# Editing an antibody against a HicB family antitoxin

The starting design is an antibody Fv with no settled way of sitting on its target: the model cannot place it with confidence. That target is a HicB family antitoxin from a type II toxin-antitoxin system of Longimicrobium sp., possibly a single domain of the protein. All structures and binding changes here are computed, not measured.

Target sequence: MIYRDYTASYEFDADDGVLHGRVEGIRDIVTFEAERVEDLEREFQISVDVYLEHCARKGREPNRPGEQRKRAAS

Starting design: VH: EVQLVESGGVLVKPGGSLKLSCAASGFDFDYYKMSWVRQTPEKRLEWVATIRQSDGGAYYTDDVKGRFTVSRDNARNNLFLQMSHLRSEDTGIYYCSRNHPVGEEFFWGRGTTLTVSS VL: DIQMTQSPTSLSVSVGETVTITCRISENNGKKLAWYQQKEGKSPQLLVYAASYLADGVPSRFSGSGSGTQYSLKINSLQSEDFGNYYCQHYGYRSSTFGGGTKVEIK

The two are predicted to dock like this:
Amino acid sequence: MIYRDYTASYEFDADDGVLHGRVEGIRDIVTFEAERVEDLEREFQISVDVYLEHCARKGREPNRPGEQRKRAAS
Amino acid sequence: EVQLVESGGVLVKPGGSLKLSCAASGFDFDYYKMSWVRQTPEKRLEWVATIRQSDGGAYYTDDVKGRFTVSRDNARNNLFLQMSHLRSEDTGIYYCSRNHPVGEEFFWGRGTTLTVSS
Amino acid sequence: DIQMTQSPTSLSVSVGETVTITCRISENNGKKLAWYQQKEGKSPQLLVYAASYLADGVPSRFSGSGSGTQYSLKINSLQSEDFGNYYCQHYGYRSSTFGGGTKVEIK
Repeated sequence: MIYRDYTASYEFDADDGVLHGRVEGIRDIVTFEAERVEDLEREFQISVDVYLEHCARKGREPNRPGEQRKRAAS
Repeated sequence: EVQLVESGGVLVKPGGSLKLSCAASGFDFDYYKMSWVRQTPEKRLEWVATIRQSDGGAYYTDDVKGRFTVSRDNARNNLFLQMSHLRSEDTGIYYCSRNHPVGEEFFWGRGTTLTVSS
Repeated sequence: DIQMTQSPTSLSVSVGETVTITCRISENNGKKLAWYQQKEGKSPQLLVYAASYLADGVPSRFSGSGSGTQYSLKINSLQSEDFGNYYCQHYGYRSSTFGGGTKVEIK
């Protein structure tokens, strides 16, 4: 799955009975969940939109795939 | 500005039922998972329930399964917690919270107080 | 599910001292751990997320560390406004668990 230059992976969680997804290649933690495989792409796109809107609202540069998150102490 | 305002907390007898509400404003409500967290009189924080953005899926702590139901009205930006078979252990301050997608900003409401006592 | 043990339960300290609070988790949680400060009469406020990243506006005297099953919050040179209750939180896909809390008070 690709959306706005982000990619994601997912796996089935037998304990929760759901599919868990994570946006890959970034240091920020962005996750999503779906009960059915057909819902995964929608949930992925929502999670990316929410992440980018949050970063824009806070005046913060979003992590891009392959980038390292800067620590406050540097 | 982001606001979460909880309401509906009152004194209820054991075995009773109650519905809590949370009015949300200042953000795209239907894009966020939402949660209920309670604080006991002993100051412990206990996660109660989380509801996903739009597909209606919800998760509950084991203690409240079968007794509590979380729901949301995305058209009116409201989160709800329907509670039944209330016990004295359910006494506490109930916070509505917005789940942050990156773990940076957990926005908590001001809380509403539920007391379950004879 | 996830059990969390937060220690110490309370601390009595003076301004300028260094404080360390520890959170042990029953399973490796992949650094899905946050720290909160709660002052009397207020809602909890985020200090640290993803085990080690400071939330916006949090003073640099706060730091988080850890991985696997053990995590710590450190307050260097504690200030008078830092007294209050501190909580760790594991935030999973479907559930969330809080530590028992640490009361940091003036001595």

Antibody residues carry H: for the heavy chain or L: for the light chain, and residues without a prefix belong to the target. Numbering runs sequentially along each chain. Each new design is made from, and compared with, the best so far, called the working design.

1. What does L:K32R, swapping one positive side chain for another in CDR-L1, do? Result: the edit is predicted to diminish binding. Neither the lysine nor the arginine version can be placed reliably, so contacts cannot explain the difference. The starting sequence remains the working design.

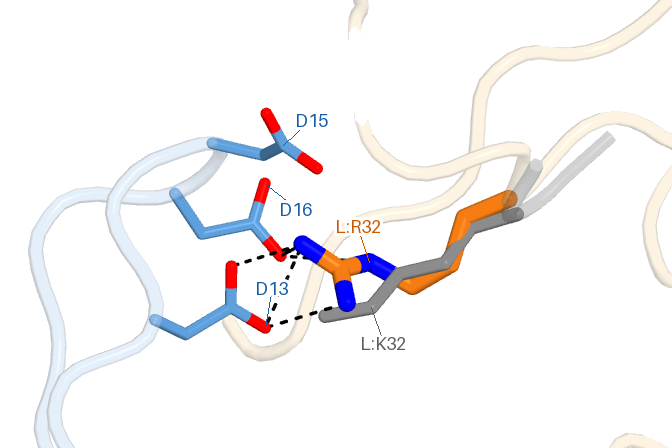
L:K32R near target Asp13, Asp15 and Asp16, with the old binder laid onto the new pose, the old side chain gray, the new one orange and target residues blue. Each close-up shows one of several predicted models, with close polar atoms joined by dashes; the text follows the consensus of the predictions, so the two can differ.

2. What happens with H:Y31D in CDR-H1 and L:G92R in CDR-L3? Result: this is a better predicted binder, and both edits carry forward. The antibody now has a defined pose. L:Arg92 lies against the target's Asp15 and Asp16, hydrogen bonding to the backbone of the former and forming a salt bridge with the latter. H:Asp31 rests on Ile46 and Val50, uncomfortably near the negative charge of Glu53. Arginine meeting an acidic loop seems the likelier source of the gain, though the edits are not tested separately.

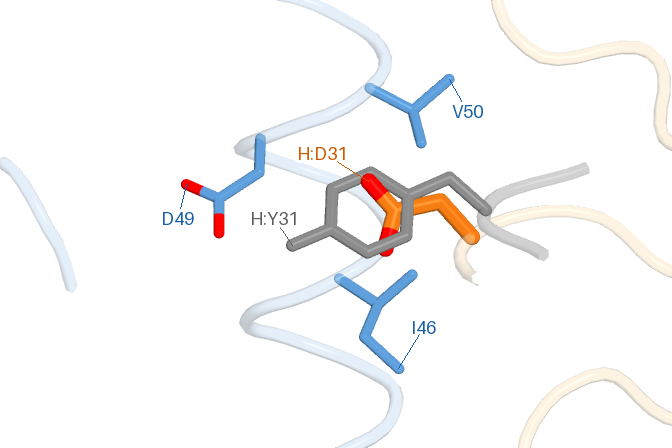
H:Y31D with target Ile46, Asp49 and Val50.

3. How does the design respond to H:D28F and H:Y32F in CDR-H1, plus L:Y93V in CDR-L3? Result: it is less likely to bind, by the model, and the edits are dropped. Beforehand, H:Asp28 sits near Glu53, H:Tyr32 touches Val50, and L:Tyr93 spreads across Asp16, Val18, Glu33 and Glu35. Afterward the pose is uncertain. Valine may be too short to cover that patch, but the heavy-chain edits could also be responsible.

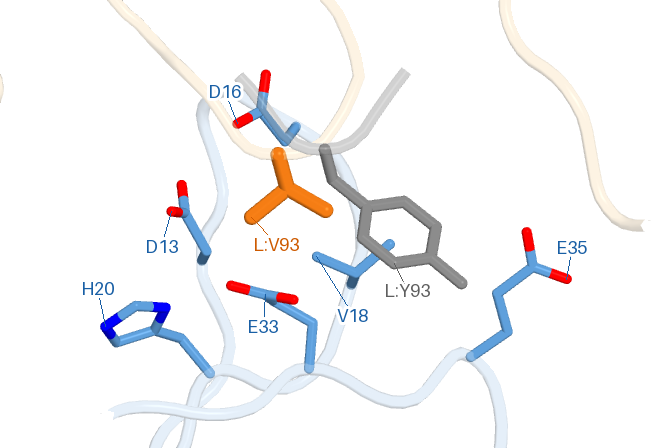
L:Y93V among target residues including Asp16, Val18, Glu33 and Glu35.

4. What comes of H:Q53R and H:G57N in CDR-H2 together with H:V102S in CDR-H3? Result: the combination is predicted to boost binding and becomes the working design. Where H:Gln53 only grazes Glu43 and Ile46, H:Arg53 makes a salt bridge to the glutamate and lies against the isoleucine, a natural fit for a long side chain with a charged tip. H:Asn57, like the glycine, has no lasting contact. H:Ser102 gives up valine's packing against Val30, Val50 and Tyr51 and just brushes Thr31. Elsewhere, L:Tyr93 gains a hydrogen bond to Glu35 while H:Glu105 loses its bond to His54. The new salt bridge plausibly helps, but cannot be singled out.

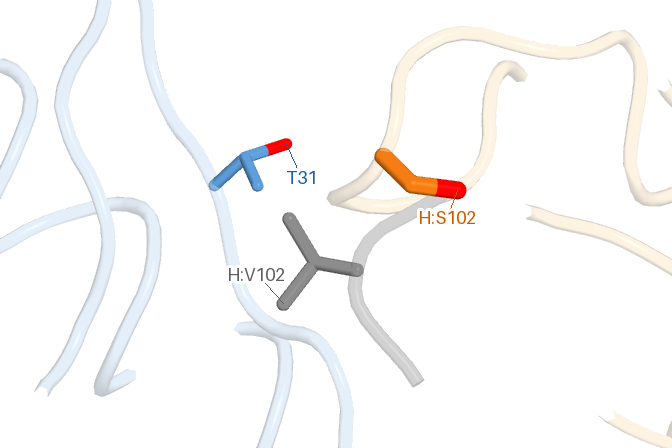
H:V102S beside target Thr31, with the old binder laid onto the new pose.

5. What is the effect of L:Y93N alone? Result: it is predicted to be severely damaging, so tyrosine stays. L:Tyr93 covers Asp16, Val18, Glu33 and Glu35 and hydrogen bonds to Glu35, whereas the asparagine version has no dependable pose. Asparagine can form hydrogen bonds too, which suggests that the ring's reach and broad surface matter here.

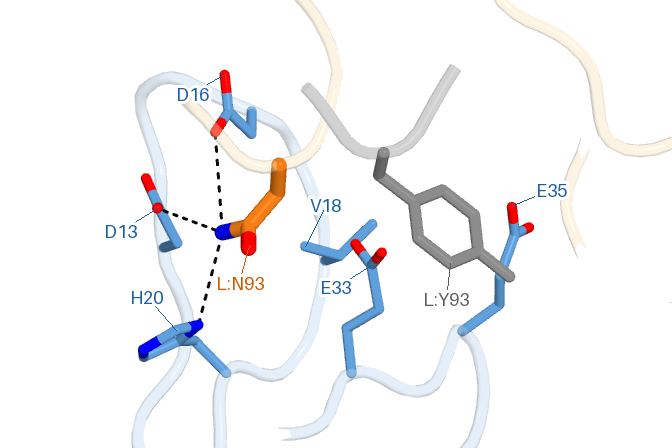
L:Y93N with nearby target residues including Asp16, Val18, Glu33 and Glu35.

6. How do H:P101H in CDR-H3, L:K32R in CDR-L1 and L:Y53I in CDR-L2 fare together? Result: the design is predicted to bind more weakly and is set aside. H:His101 keeps proline's backbone hydrogen bond to Thr31 but loses its contact with Val50. L:Arg32 pairs only with Asp13, where lysine also reaches Asp16. L:Ile53 rests on Ile29, as tyrosine does. The hydrogen bonds from L:Arg92 to the Asp15 backbone and from L:Tyr93 to Glu35 also disappear, so the cost may be spread across the interface.

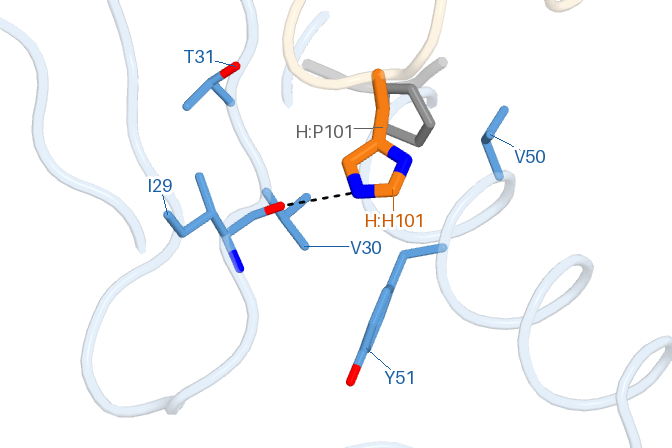
H:P101H with target Ile29, Val30, Thr31, Val50 and Tyr51.

7. What about H:F106N in CDR-H3 with L:Y93G and L:R94Y in CDR-L3? Result: this is a far poorer predicted binder, and the working design stands. H:Phe106 has no persistent target contact at this stage, but L:Tyr93 covers its acidic patch, and L:Arg94 bonds to the Asp16 backbone and forms a salt bridge with Glu35. The variant cannot be placed confidently. Removing both ring and charge from CDR-L3 is a likely cause, in keeping with design 5.

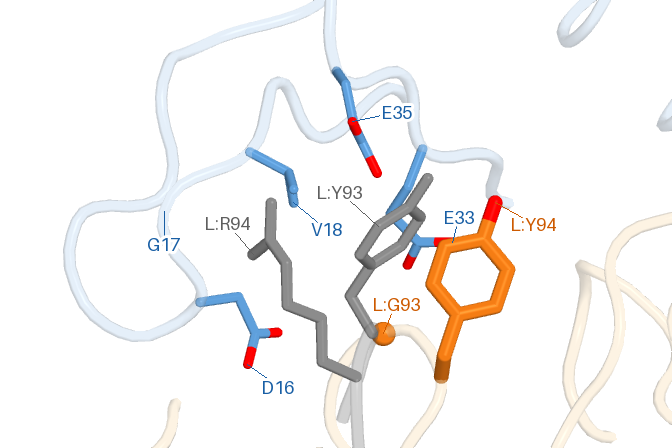
L:Y93G and L:R94Y, laid onto the earlier pose, with target Asp16, Gly17, Val18, Glu33 and Glu35.

8. Where do H:D28N and H:D31H in CDR-H1, combined with L:K32R, lead? Result: they are predicted to be advantageous, and all three are kept. Neutral H:Asn28 lightly touches Glu53, removing a close approach of negative charges. H:His31 sits on Ile46 and Val50 as aspartate does, and L:Arg32 preserves lysine's salt bridges to Asp13 and Asp16. Reduced repulsion is a reasonable explanation. L:K32R, unfavorable alone in design 1, may simply be a passenger.

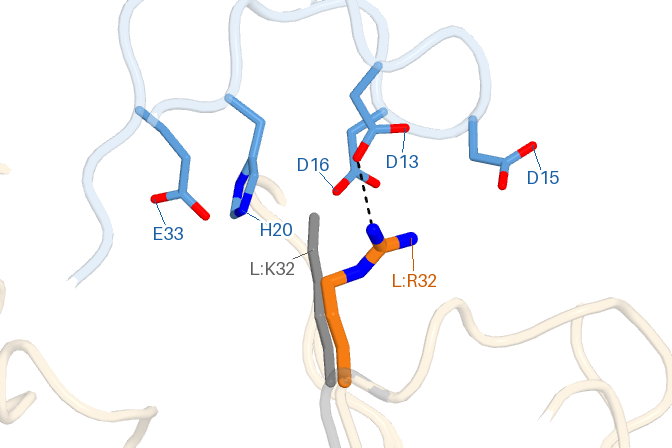
L:K32R with target Asp13, Asp15, Asp16, His20 and Glu33.

9. What follows from H:P101I in CDR-H3 with L:R92Y and L:Y93N in CDR-L3? Result: by the model, this design is much less likely to bind, and none of its edits is kept. In the working design, the H:Pro101 backbone bonds to Thr31, L:Arg92 pairs with Asp16, and L:Tyr93 hydrogen bonds to Asp16 and Glu35. No reliable pose survives the changes. L:Y93N was very costly alone and could account for this, leaving little to conclude about the other edits.

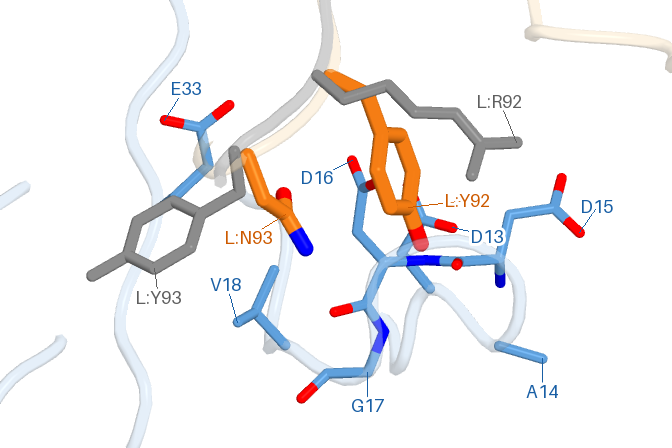
L:Y93N and L:R92Y, laid onto the earlier pose, with target Asp13 through Val18 and Glu33.

10. How does pairing H:R52I in CDR-H2 with H:S102K in CDR-H3 turn out? Result: the pair is predicted to diminish binding and is discarded. H:Arg52 has a salt bridge to Glu35, while isoleucine finds no steady partner. H:Ser102, now hydrogen bonded to the Ile29 backbone, becomes a lysine that only skims Ile29, Thr31, Tyr51 and His54. L:Asp56 also loses its salt bridge to Arg60. A new contact between H:Glu105 and Val50 apparently does not repay these polar losses.

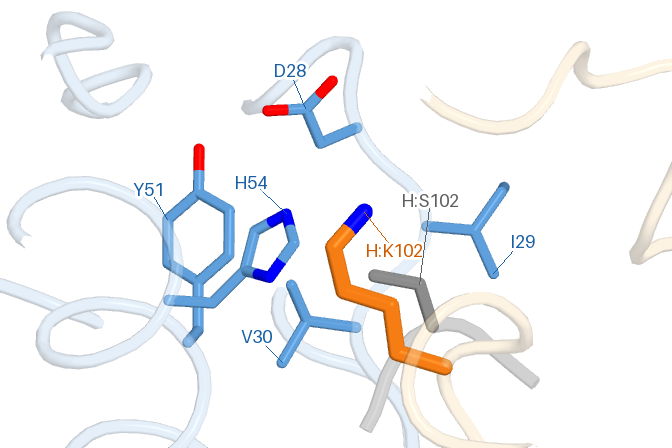
H:S102K with target Asp28, Ile29, Val30, Tyr51 and His54.

11. What does H:P101F do by itself in CDR-H3? Result: the design is predicted to bind more tightly and takes over as the working design. Proline offers only a backbone hydrogen bond to Thr31. H:Phe101 bonds to Thr31 backbone to backbone and also nestles against Ile29, Val30, Tyr51 and His54, a largely hydrophobic and aromatic surface that suits a phenyl ring. Its neighbors adjust: H:Tyr32 gains a hydrogen bond to Glu53, the H:Ser102 backbone bonds to Thr31, and H:Phe106 meets His54, while H:His31 leaves Val50. The gain belongs to this edit, probably through both direct packing and those adjustments.

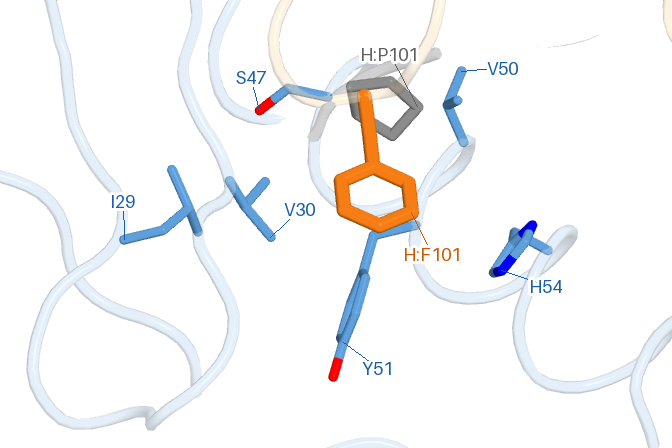
H:P101F with target Ile29, Val30, Ser47, Val50, Tyr51 and His54.

12. What if CDR-H3 takes H:H100Y and H:F106G? Result: the edits are predicted to be damaging and are not retained. H:Tyr100 reaches His54, where the histidine has no stable contact, but H:Gly106 surrenders phenylalanine's contact with that same residue. H:His31 and H:Phe101 pick up Val50, and H:Arg98 no longer crowds the like-charged Arg57. However, H:Tyr32 loses its bond to Glu53, and the bond from H:Phe101 to Thr31 is no longer purely between backbones. This mixed exchange offers no clear explanation.

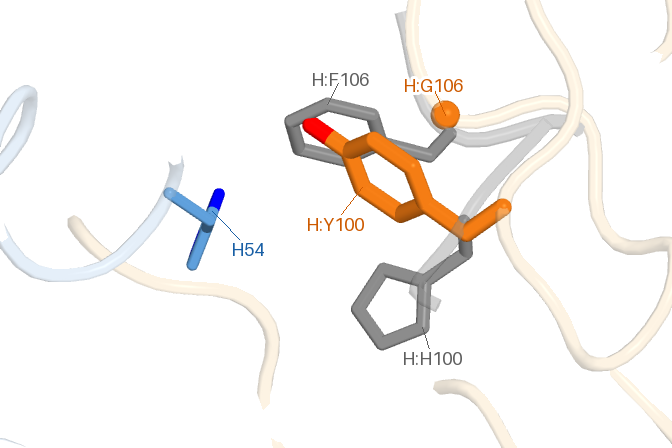
H:H100Y and H:F106G beside target His54.

13. How do H:N99H and H:S102G in CDR-H3 work with L:Y53L in CDR-L2? Result: binding is predicted to be much weaker, so the working design is unchanged. Neither H:Asn99 nor its replacement holds on to the target, and L:Leu53 keeps tyrosine's contact with Ile29. H:Gly102 loses serine's backbone hydrogen bond to Thr31, merely grazing that residue and Val50. H:Tyr32 loses its bond to Glu53, H:Phe101 its packing on Ile29, and L:Asp56 its packing on Arg60, although H:Lys33 gains a salt bridge to Glu33 and H:His31 touches Val50. The contacts cast suspicion on the glycine.

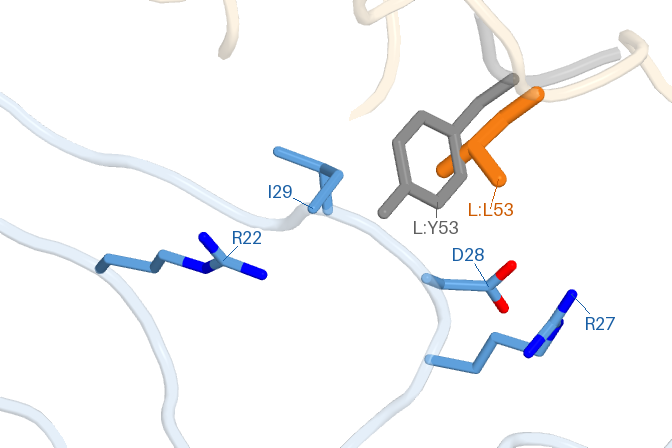
L:Y53L with target Arg22, Arg27, Asp28 and Ile29.

14. What does H:S102G do alone? Result: it makes a far poorer predicted binder, and serine stays. The backbone bond to Thr31 gives way to glancing contacts with Val30, Thr31, Ser47 and Val50, and the pose shifts. H:Tyr32 loses Val50 and Glu53, and H:Arg52 loses a salt bridge to Glu43, despite gains such as H:Phe101 meeting the target's Phe32. Glycine has the backbone atoms needed for serine's bond, so its extra flexibility may be letting the loop settle differently.

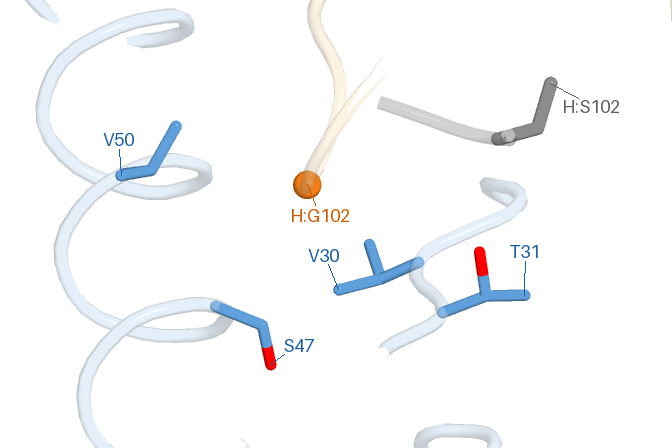
H:S102G with target Val30, Thr31, Ser47 and Val50, the old binder laid onto the new pose.

15. How is L:S95T, which adds a methyl group in CDR-L3, received? Result: it is predicted to diminish binding and is left out. Neither serine nor threonine touches the target consistently, so the contacts do not explain the outcome. An indirect effect on the neighboring loop residues is possible.

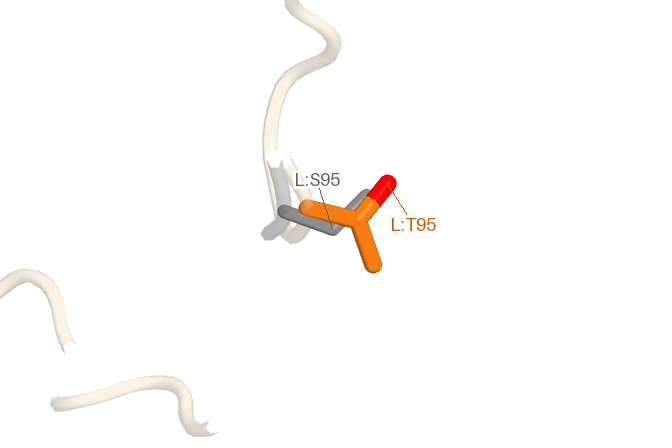
L:S95T, with no target residue close enough to be drawn.

16. What emerges when H:S102G, L:Y53L and L:S95T are combined? Result: the set is predicted to be strongly damaging and is rejected. L:Leu53 still rests on Ile29, and L:Thr95 has no steady contact. The pose moves, with the H:Gly102 backbone bonding to Tyr51 instead of Thr31. H:Phe101 leaves Ile29 and meets Ile46 and Ser47, while the links from H:Tyr32 to Glu53 and H:Arg52 to Glu43 break. The resemblance to design 14 points to glycine as the main cause.

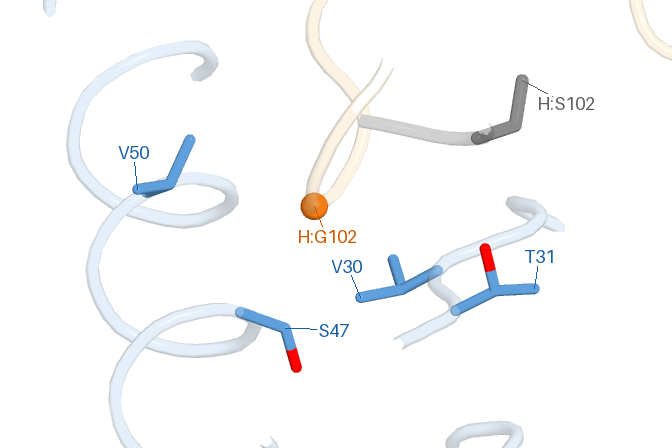
H:S102G in the combined design near target Val30, Thr31, Ser47 and Val50, the old binder laid onto the new pose.

The best overall is design 11, a far better predicted binder than the start, though confidence in its modelled interface is only moderate. It carries H:D28N, H:Y31H, H:Q53R, H:G57N, H:P101F, H:V102S, L:K32R and L:G92R.

Final design: VH: EVQLVESGGVLVKPGGSLKLSCAASGFNFDHYKMSWVRQTPEKRLEWVATIRRSDGNAYYTDDVKGRFTVSRDNARNNLFLQMSHLRSEDTGIYYCSRNHFSGEEFFWGRGTTLTVSS VL: DIQMTQSPTSLSVSVGETVTITCRISENNGKRLAWYQQKEGKSPQLLVYAASYLADGVPSRFSGSGSGTQYSLKINSLQSEDFGNYYCQHYRYRSSTFGGGTKVEIK

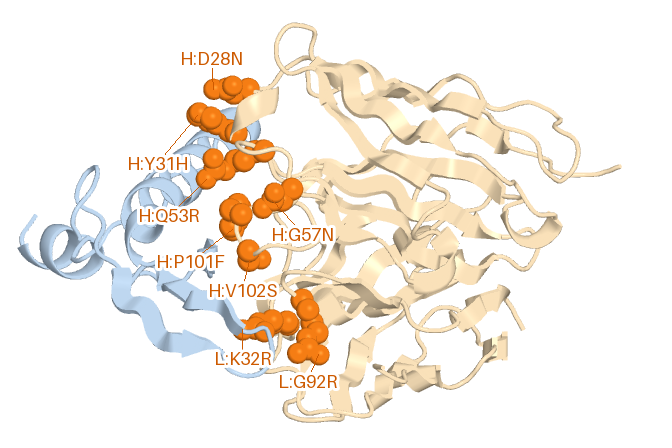
The whole final complex, with the target pale blue, the binder pale orange and side chains that differ from the start as orange spheres.

What does this target want from a binder? The predictions favor positive side chains facing its acidic patches: L:Arg32 and L:Arg92 around Asp13 and Asp16, and L:Arg94, H:Arg52 and H:Arg53 around Glu35 and Glu43. That reading rests mostly on contacts and combined edits. Charge needs local matching, since L:Asp56 pairs with Arg60, while H:Arg53 and H:Arg98 remain near the like charges of Arg42 and Arg57.

Single edits give the firmest guidance. They favor tyrosine at L:93, spanning Val18 and its acidic neighbors; phenylalanine at H:101, against Ile29, Val30, Tyr51 and His54; and serine over glycine at H:102, with the backbone bonded to Thr31. Along the target's helix, the preferred design uses H:His31 and H:Tyr32 to cover Ile46 and Val50 while hydrogen bonding to Glu53.

The predictions argue most strongly against shrinking L:Tyr93 or putting glycine at H:102. More tentatively, they discourage negative charge near Glu53 and removing the arginines that face Glu35. Even a conservative edit without a target contact, such as L:S95T, can carry a predicted cost.